The target was the PRC barrel domain of ribosome maturation factor RimM from Neisseria gonorrhoeae: EDEYYWADLVGMTVVNKDDTVLGKVSNLMETGANDVLMIDGEHGQILIPFVSQYIETVDTGSKTITADWGLDY

The starting binder was an antibody Fv: VH: QVQLQESGPGLVKPSETLSLTCTVSGSISKHDYWHWVRQPPGKGLEGLGVIMPEDAAYYNSALMSRVTISKDNSKSQVSLKMSSLTAADTAVYYCARAGSYGLMDVWGQGTTVTVSS VL: DIQMTQSPSSLSASLGDRVTISCSASQGINKYLNWYQQKPDGTVKLLIYYTSNLASGVPSRFSGSGSGTDYTLTISSLQPEDIATYYCQQPLLLTLTFGGGTKLEIK

Predicted structure:
Amino acid sequence: EDEYYWADLVGMTVVNKDDTVLGKVSNLMETGANDVLMIDGEHGQILIPFVSQYIETVDTGSKTITADWGLDY
Amino acid sequence: QVQLQESGPGLVKPSETLSLTCTVSGSISKHDYWHWVRQPPGKGLEGLGVIMPEDAAYYNSALMSRVTISKDNSKSQVSLKMSSLTAADTAVYYCARAGSYGLMDVWGQGTTVTVSS
Amino acid sequence: DIQMTQSPSSLSASLGDRVTISCSASQGINKYLNWYQQKPDGTVKLLIYYTSNLASGVPSRFSGSGSGTDYTLTISSLQPEDIATYYCQQPLLLTLTFGGGTKLEIK
Repeated sequence: EDEYYWADLVGMTVVNKDDTVLGKVSNLMETGANDVLMIDGEHGQILIPFVSQYIETVDTGSKTITADWGLDY
Repeated sequence: QVQLQESGPGLVKPSETLSLTCTVSGSISKHDYWHWVRQPPGKGLEGLGVIMPEDAAYYNSALMSRVTISKDNSKSQVSLKMSSLTAADTAVYYCARAGSYGLMDVWGQGTTVTVSS
Repeated sequence: DIQMTQSPSSLSASLGDRVTISCSASQGINKYLNWYQQKPDGTVKLLIYYTSNLASGVPSRFSGSGSGTDYTLTISSLQPEDIATYYCQQPLLLTLTFGGGTKLEIK
């Protein structure tokens, strides 16, 4: 995770553990401690900290990130 | 139903450090972001910063040297500290919850802080 | 940083009027634009998110539109409870950037 370049992550599809597509990574943001994925979602932007607590897998082959994240709308 | 209540001293002296607490009641999601926003008298809303679910914070660039935001999930509290106060820091201070889309959909009532000798 | 400019800064209108408030960003914000309503007592509520989606409980007389740098909030038929100050806000860089506000009064 900390060995990925931002350019490799932008454009990847983010899904949650229930196979719901959350959106595509549009950018990352530095916070000093961790990077945050900025994800273009269907109803707005989603921000997910790029840390093992929330990021399950990063599959560069399928260009898919699986995240432990839910939507509360 | 989430409810937020700000608390703090109300009156503080210049050069001192402001310490405010936002107490959260109701359900708290591990995806919640917490904002501090202030409003000086007669002026608009100004974002101070946000603390993320994993405790990293991001601050307004004009204020980042003086502002610290922290949280304690076990106490359902979000805290703001602001050092080196001047009269310009007199404002109503709000905390707000942002959910999974980053929407500040729950706001506290605000607490007035006056910085005066 | 992205600067948000609202116009007008204040507005007086009659009950039943169609009211339009503008918000302009210093660069494209890709429809990531929210509107907040602050009542005279200081209470702040989310009104519209992602340019055009109404928040829960918001009356249908409110609508939002826009793209790129230029966004609008419209009230189709002004009601007495719409007396408030309206703020646009873009959530990039974690919602630290609000417009200057538009104070709406009813004649």

The site covered strand residues such as M29, V36 and Q45 to P49, plus loops around H43, Y54 and W69. Numbering is sequential along each chain; binder residues carry VH or VL, and all others are the target's. Every structure and binding outcome here was computed, not measured. Each variant was compared with the reference, the best design so far.

The first variant paired VH H31E with VH M52F, and computed binding went up. The glutamate kept histidine's contact with W69 and added a hydrogen bond to the G70 backbone. Phenylalanine lay against T31 and V36 as methionine had, perhaps offering a firmer hydrophobic surface. Either could have helped, and both were carried forward.

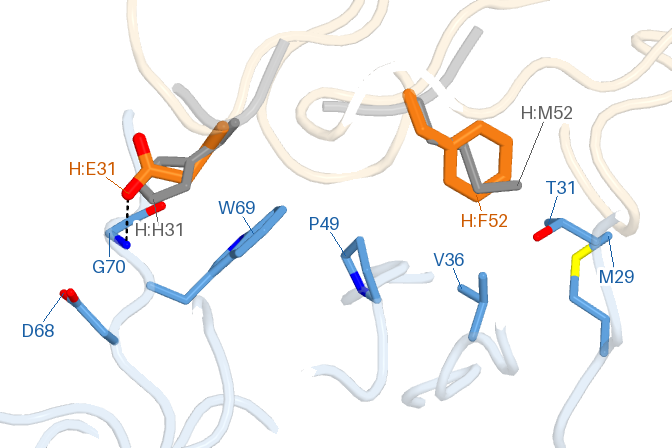
VH H31E and VH M52F near T31, V36, W69 and G70, with old side chains gray, new ones orange and target residues blue. These views use one predicted model apiece and draw its polar contacts as dashes; the text goes by what most predictions agree on, which may be fewer bonds.

Combining VH S29Y, VH A98R, VL N53R and VL L92G raised computed binding. Where alanine had made no lasting contact, VH R98 lay against L47 and hydrogen-bonded to the Q45 backbone. VL R53 reached the E42 backbone, replacing a faint touch on H43. Long hydrogen-bond donors plausibly suit these exposed backbone sites, though no edit was isolated. VL G92 gave up leucine's packing on Q45, and VH position 29 stayed out of contact. All four joined the reference.

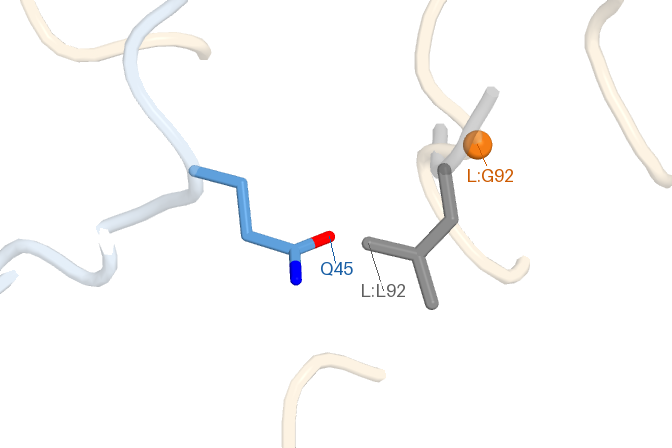
VL L92G beside Q45.

With VH E54P alone, computed binding rose. Glutamate had hydrogen-bonded to N34 and touched P49; proline rested on Y54 instead, while VH P53 picked up P49 and VH K30 packed on Y54. A rigid pair of prolines probably fitted this ring-lined patch better than a flexible acid did. The edit was kept.

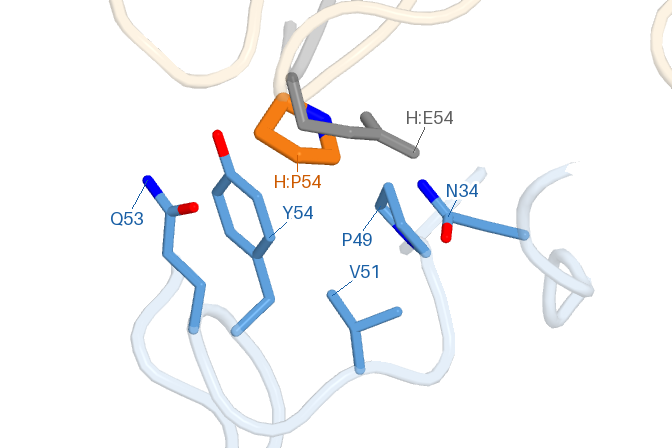
VH E54P with N34, P49 and Y54.

VH P53D sent computed binding sharply down. Proline had nestled against P49 and Y54, whereas aspartate only grazed Y54, and neighbouring VH P54 lost that ring too. The edit probably both disturbed the loop's shape and put a charge on a nonpolar patch.

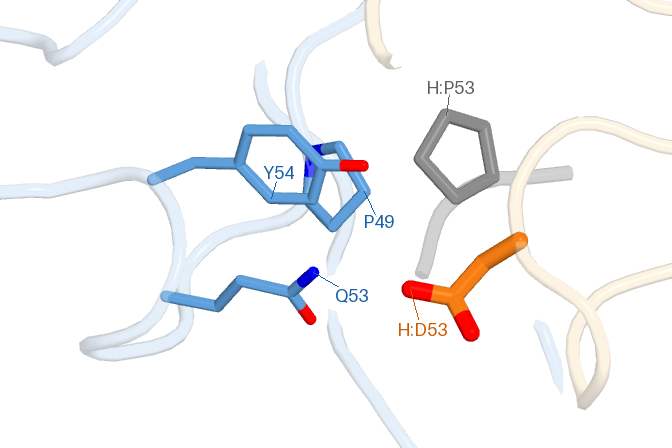
VH P53D near P49, Q53 and Y54.

Computed binding fell with VH F52N, VH P53R, VH Y101N and VL Y32L. VH N52 left T31 and V36 for a hydrogen bond to Y54, and VH R53 traded P49 for Q53. VH N101 lost tyrosine's packing on H43 and L71 and its backbone bond with G44, while VL L32 no longer reached D40 or G41. Removing three aromatic rings may have cost more than the new contacts repaid.

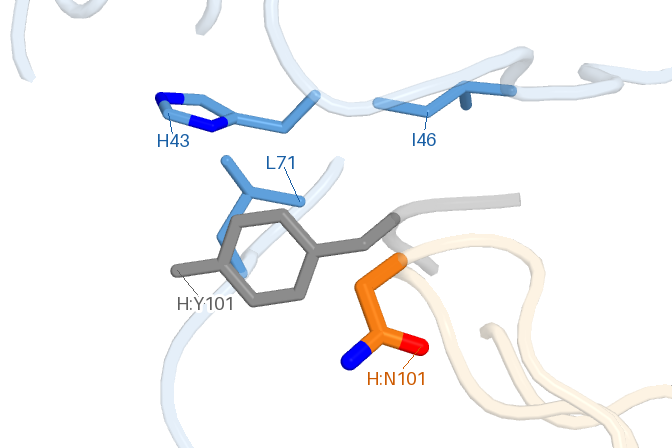
VH Y101N with H43, I46 and L71.

On its own, VL L94P lowered computed binding. Proline still touched M29, as leucine had, but VL L93 lost M29, and the hydrogen bonds from VL Q90 to Q45 and VH Y101 to G44 disappeared. The constrained backbone may have shifted CDR-L3.

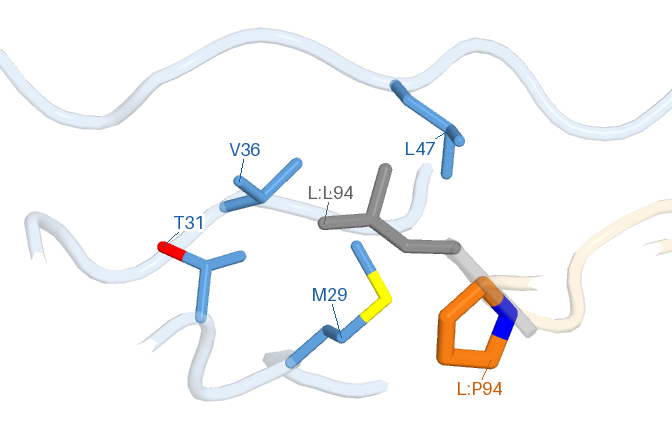
VL L94P near M29, V36 and L47.

The set VH A56L, VH S100I, VH Y101H and VL G92F brought a steep drop in computed binding. VH L56 packed on A33 and N34, which alanine had only brushed, and VH I100 spread along W69 to Y73 but lacked serine's bond to G70. VL F92 reached M38, losing the backbone bond that glycine made to Q45 in the reference. VH H101 let go of H43, G44 and L71. The added hydrophobic contacts seemingly could not offset these losses.

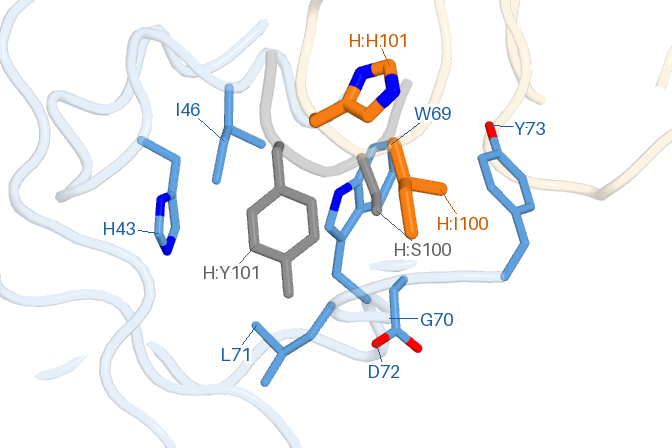
VH S100I and VH Y101H with H43, I46 and W69 to Y73.

After VH G99I, VH S100G, VH Y101F and VL Y32G, computed binding plunged. No reliable pose emerged, so contacts cannot explain the result. In the reference, these positions had engaged both the D40 to Q45 turn and the W69 loop.

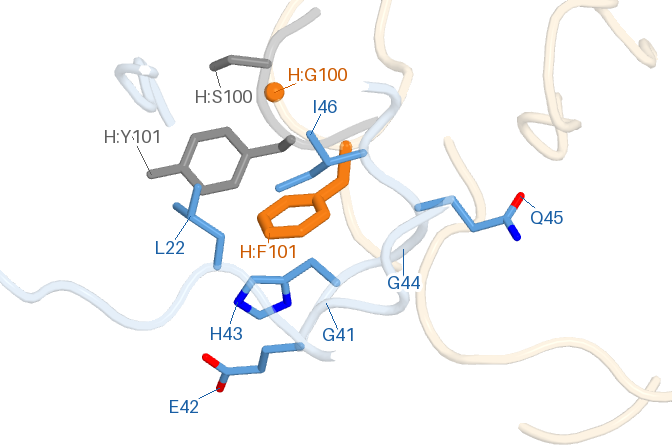
VH Y101F and VH S100G with the G41 to I46 stretch.

The single edit VL P91S cut computed binding heavily. Both proline and serine only skimmed Q45, so the direct contact explains little. However, VH R98 lost Q45 and L47, and VH P53 lost P49, suggesting that this proline supported the arrangement of the loops.

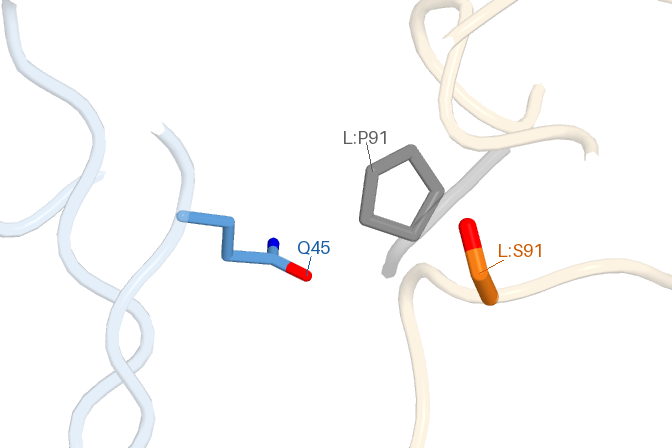
VL P91S beside Q45.

Computed binding went down with VL Y50E. Neither side chain did more than brush the turn around E42 and H43, yet VL Y32 exchanged its G41 hydrogen bond for one to D40, and contacts with H43 and G44 were lost nearby. Another acid may be unwelcome near D40 and E42, or the ring may have braced its neighbours.

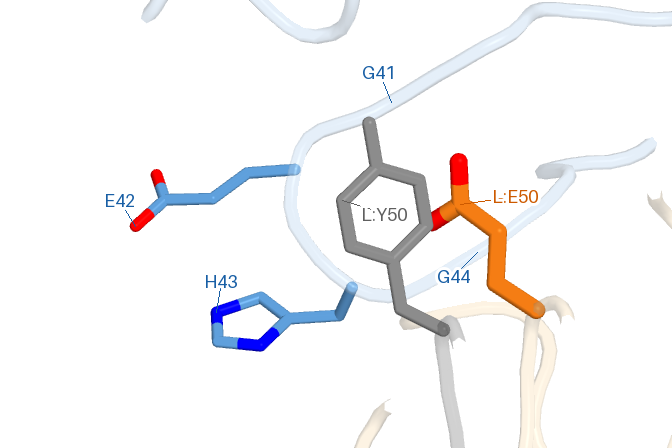
VL Y50E near G41, E42, H43 and G44.

Together, VH E31S, VH P53L, VH G99S and VH Y101G produced a large fall in computed binding. VH S31 preserved the W69 contact and G70 hydrogen bond, while VH S99 lost glycine's faint touch on Y73. VH L53 moved from P49 to Q53, and VH G101 had no ring to place against H43 and L71. These last two are the likelier causes.

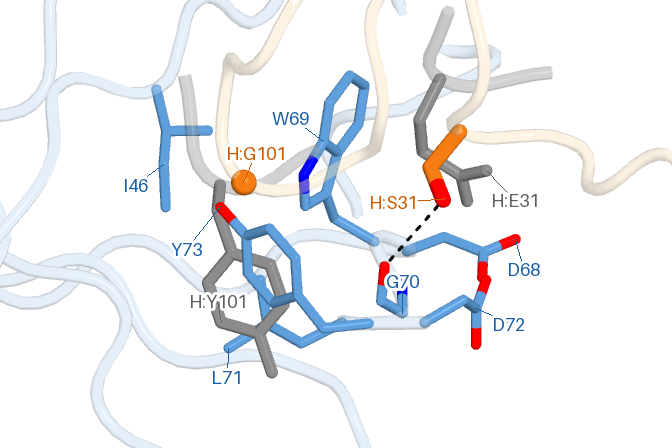
VH Y101G and VH E31S with I46, W69, G70 and L71.

A variant carrying VH Y29H, VH Y58L, VL Y49D and VL L94F showed lower computed binding. VH position 29 remained out of contact. VL F94 extended beyond M29 to T31 and V36, but VH L58 lost M29 and VH F52 lost V36, hinting at competition for one surface. VL D49 also gave up tyrosine's packing on H43.

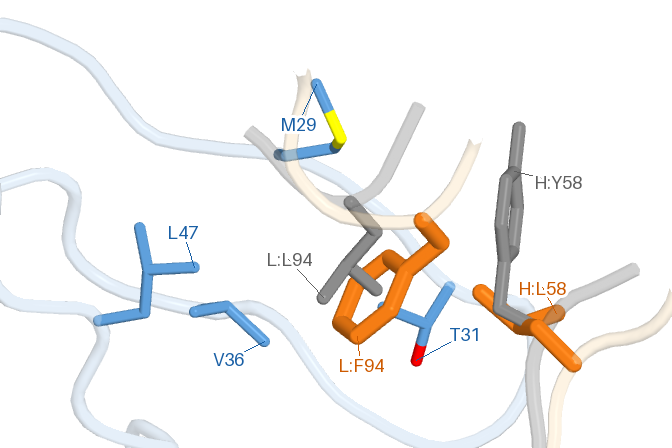
VL L94F and VH Y58L with M29, T31 and V36.

Pairing VH P53D with VH G99R drove computed binding far down. Arginine packed on Y73, which glycine had only grazed, and aspartate's backbone bonded to Y54, but the packing of both CDR-H2 prolines was gone. Since VH P53D was already very costly alone, this said little about the arginine.

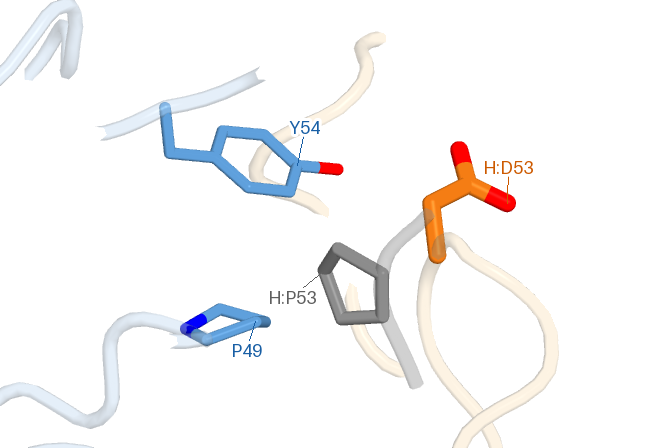
VH P53D with P49 and Y54.

When VH G99R came with VL L94P, computed binding dropped steeply. Arginine again reached Y73, while proline barely met M29, and VH R98 lost its bond to Q45. The fall exceeded that from VL L94P alone, suggesting that a side chain at VH position 99 disturbed CDR-H3.

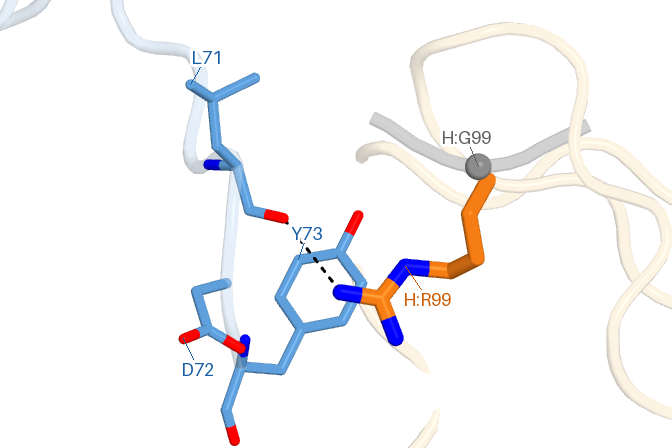
VH G99R near L71, D72 and Y73.

VH Y33Q, VH P53L, VH S100G and VL G92Y left computed binding much lower. VH Q33 lost tyrosine's hydrogen bond and close packing with L47, and VH L53 held Y54 but not P49. VH G100 retained only its backbone bond to W69, while VL Y92 swapped the Q45 bond for contact with M38. With so many anchors weakened, no single edit could be blamed.

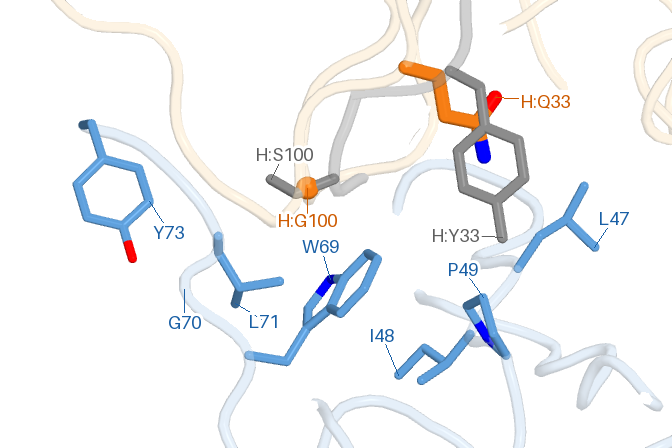
VH S100G and VH Y33Q with L47, W69, G70 and L71.

The best design overall was the third variant, with computed binding far above the start. It carried VH S29Y, VH H31E, VH M52F, VH E54P, VH A98R, VL N53R and VL L92G: VH: QVQLQESGPGLVKPSETLSLTCTVSGSIYKEDYWHWVRQPPGKGLEGLGVIFPPDAAYYNSALMSRVTISKDNSKSQVSLKMSSLTAADTAVYYCARRGSYGLMDVWGQGTTVTVSS VL: DIQMTQSPSSLSASLGDRVTISCSASQGINKYLNWYQQKPDGTVKLLIYYTSRLASGVPSRFSGSGSGTDYTLTISSLQPEDIATYYCQQPGLLTLTFGGGTKLEIK

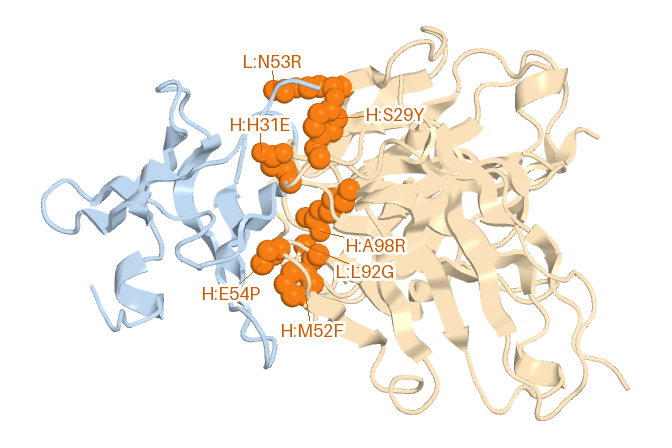
The final complex, target pale blue and binder pale orange, with side chains that differ from the start as orange spheres.

For this target, the predictions favor hydrogen bonds to exposed backbone, flanked by close packing. VH Y33 and VH R98 supplied both along Q45 to L47. VL R53, VL Y32 and VH Y101 bonded to the G41 to G44 turn, with aromatic rings covering H43. Polar side chains at VH K30, VH E31 and VH S100 engaged D68 to G70, including a lysine salt bridge to D68. The surface around M29, T31 and V36 suited the hydrophobic VH F52, VH Y58 and VL L94, though several of these preferences rest only on combined edits.

Single edits gave the clearest predicted preferences: keep VH P53 and VH P54 against P49 and Y54, keep VL P91, and avoid an acid at VL position 50 or proline at VL position 94. More tentatively, the predictions favor retaining VH Y101 and leaving VH G99 and VL G92 small. Extra bulk that gained a contact while displacing existing hydrogen bonds repeatedly accompanied weaker computed binding.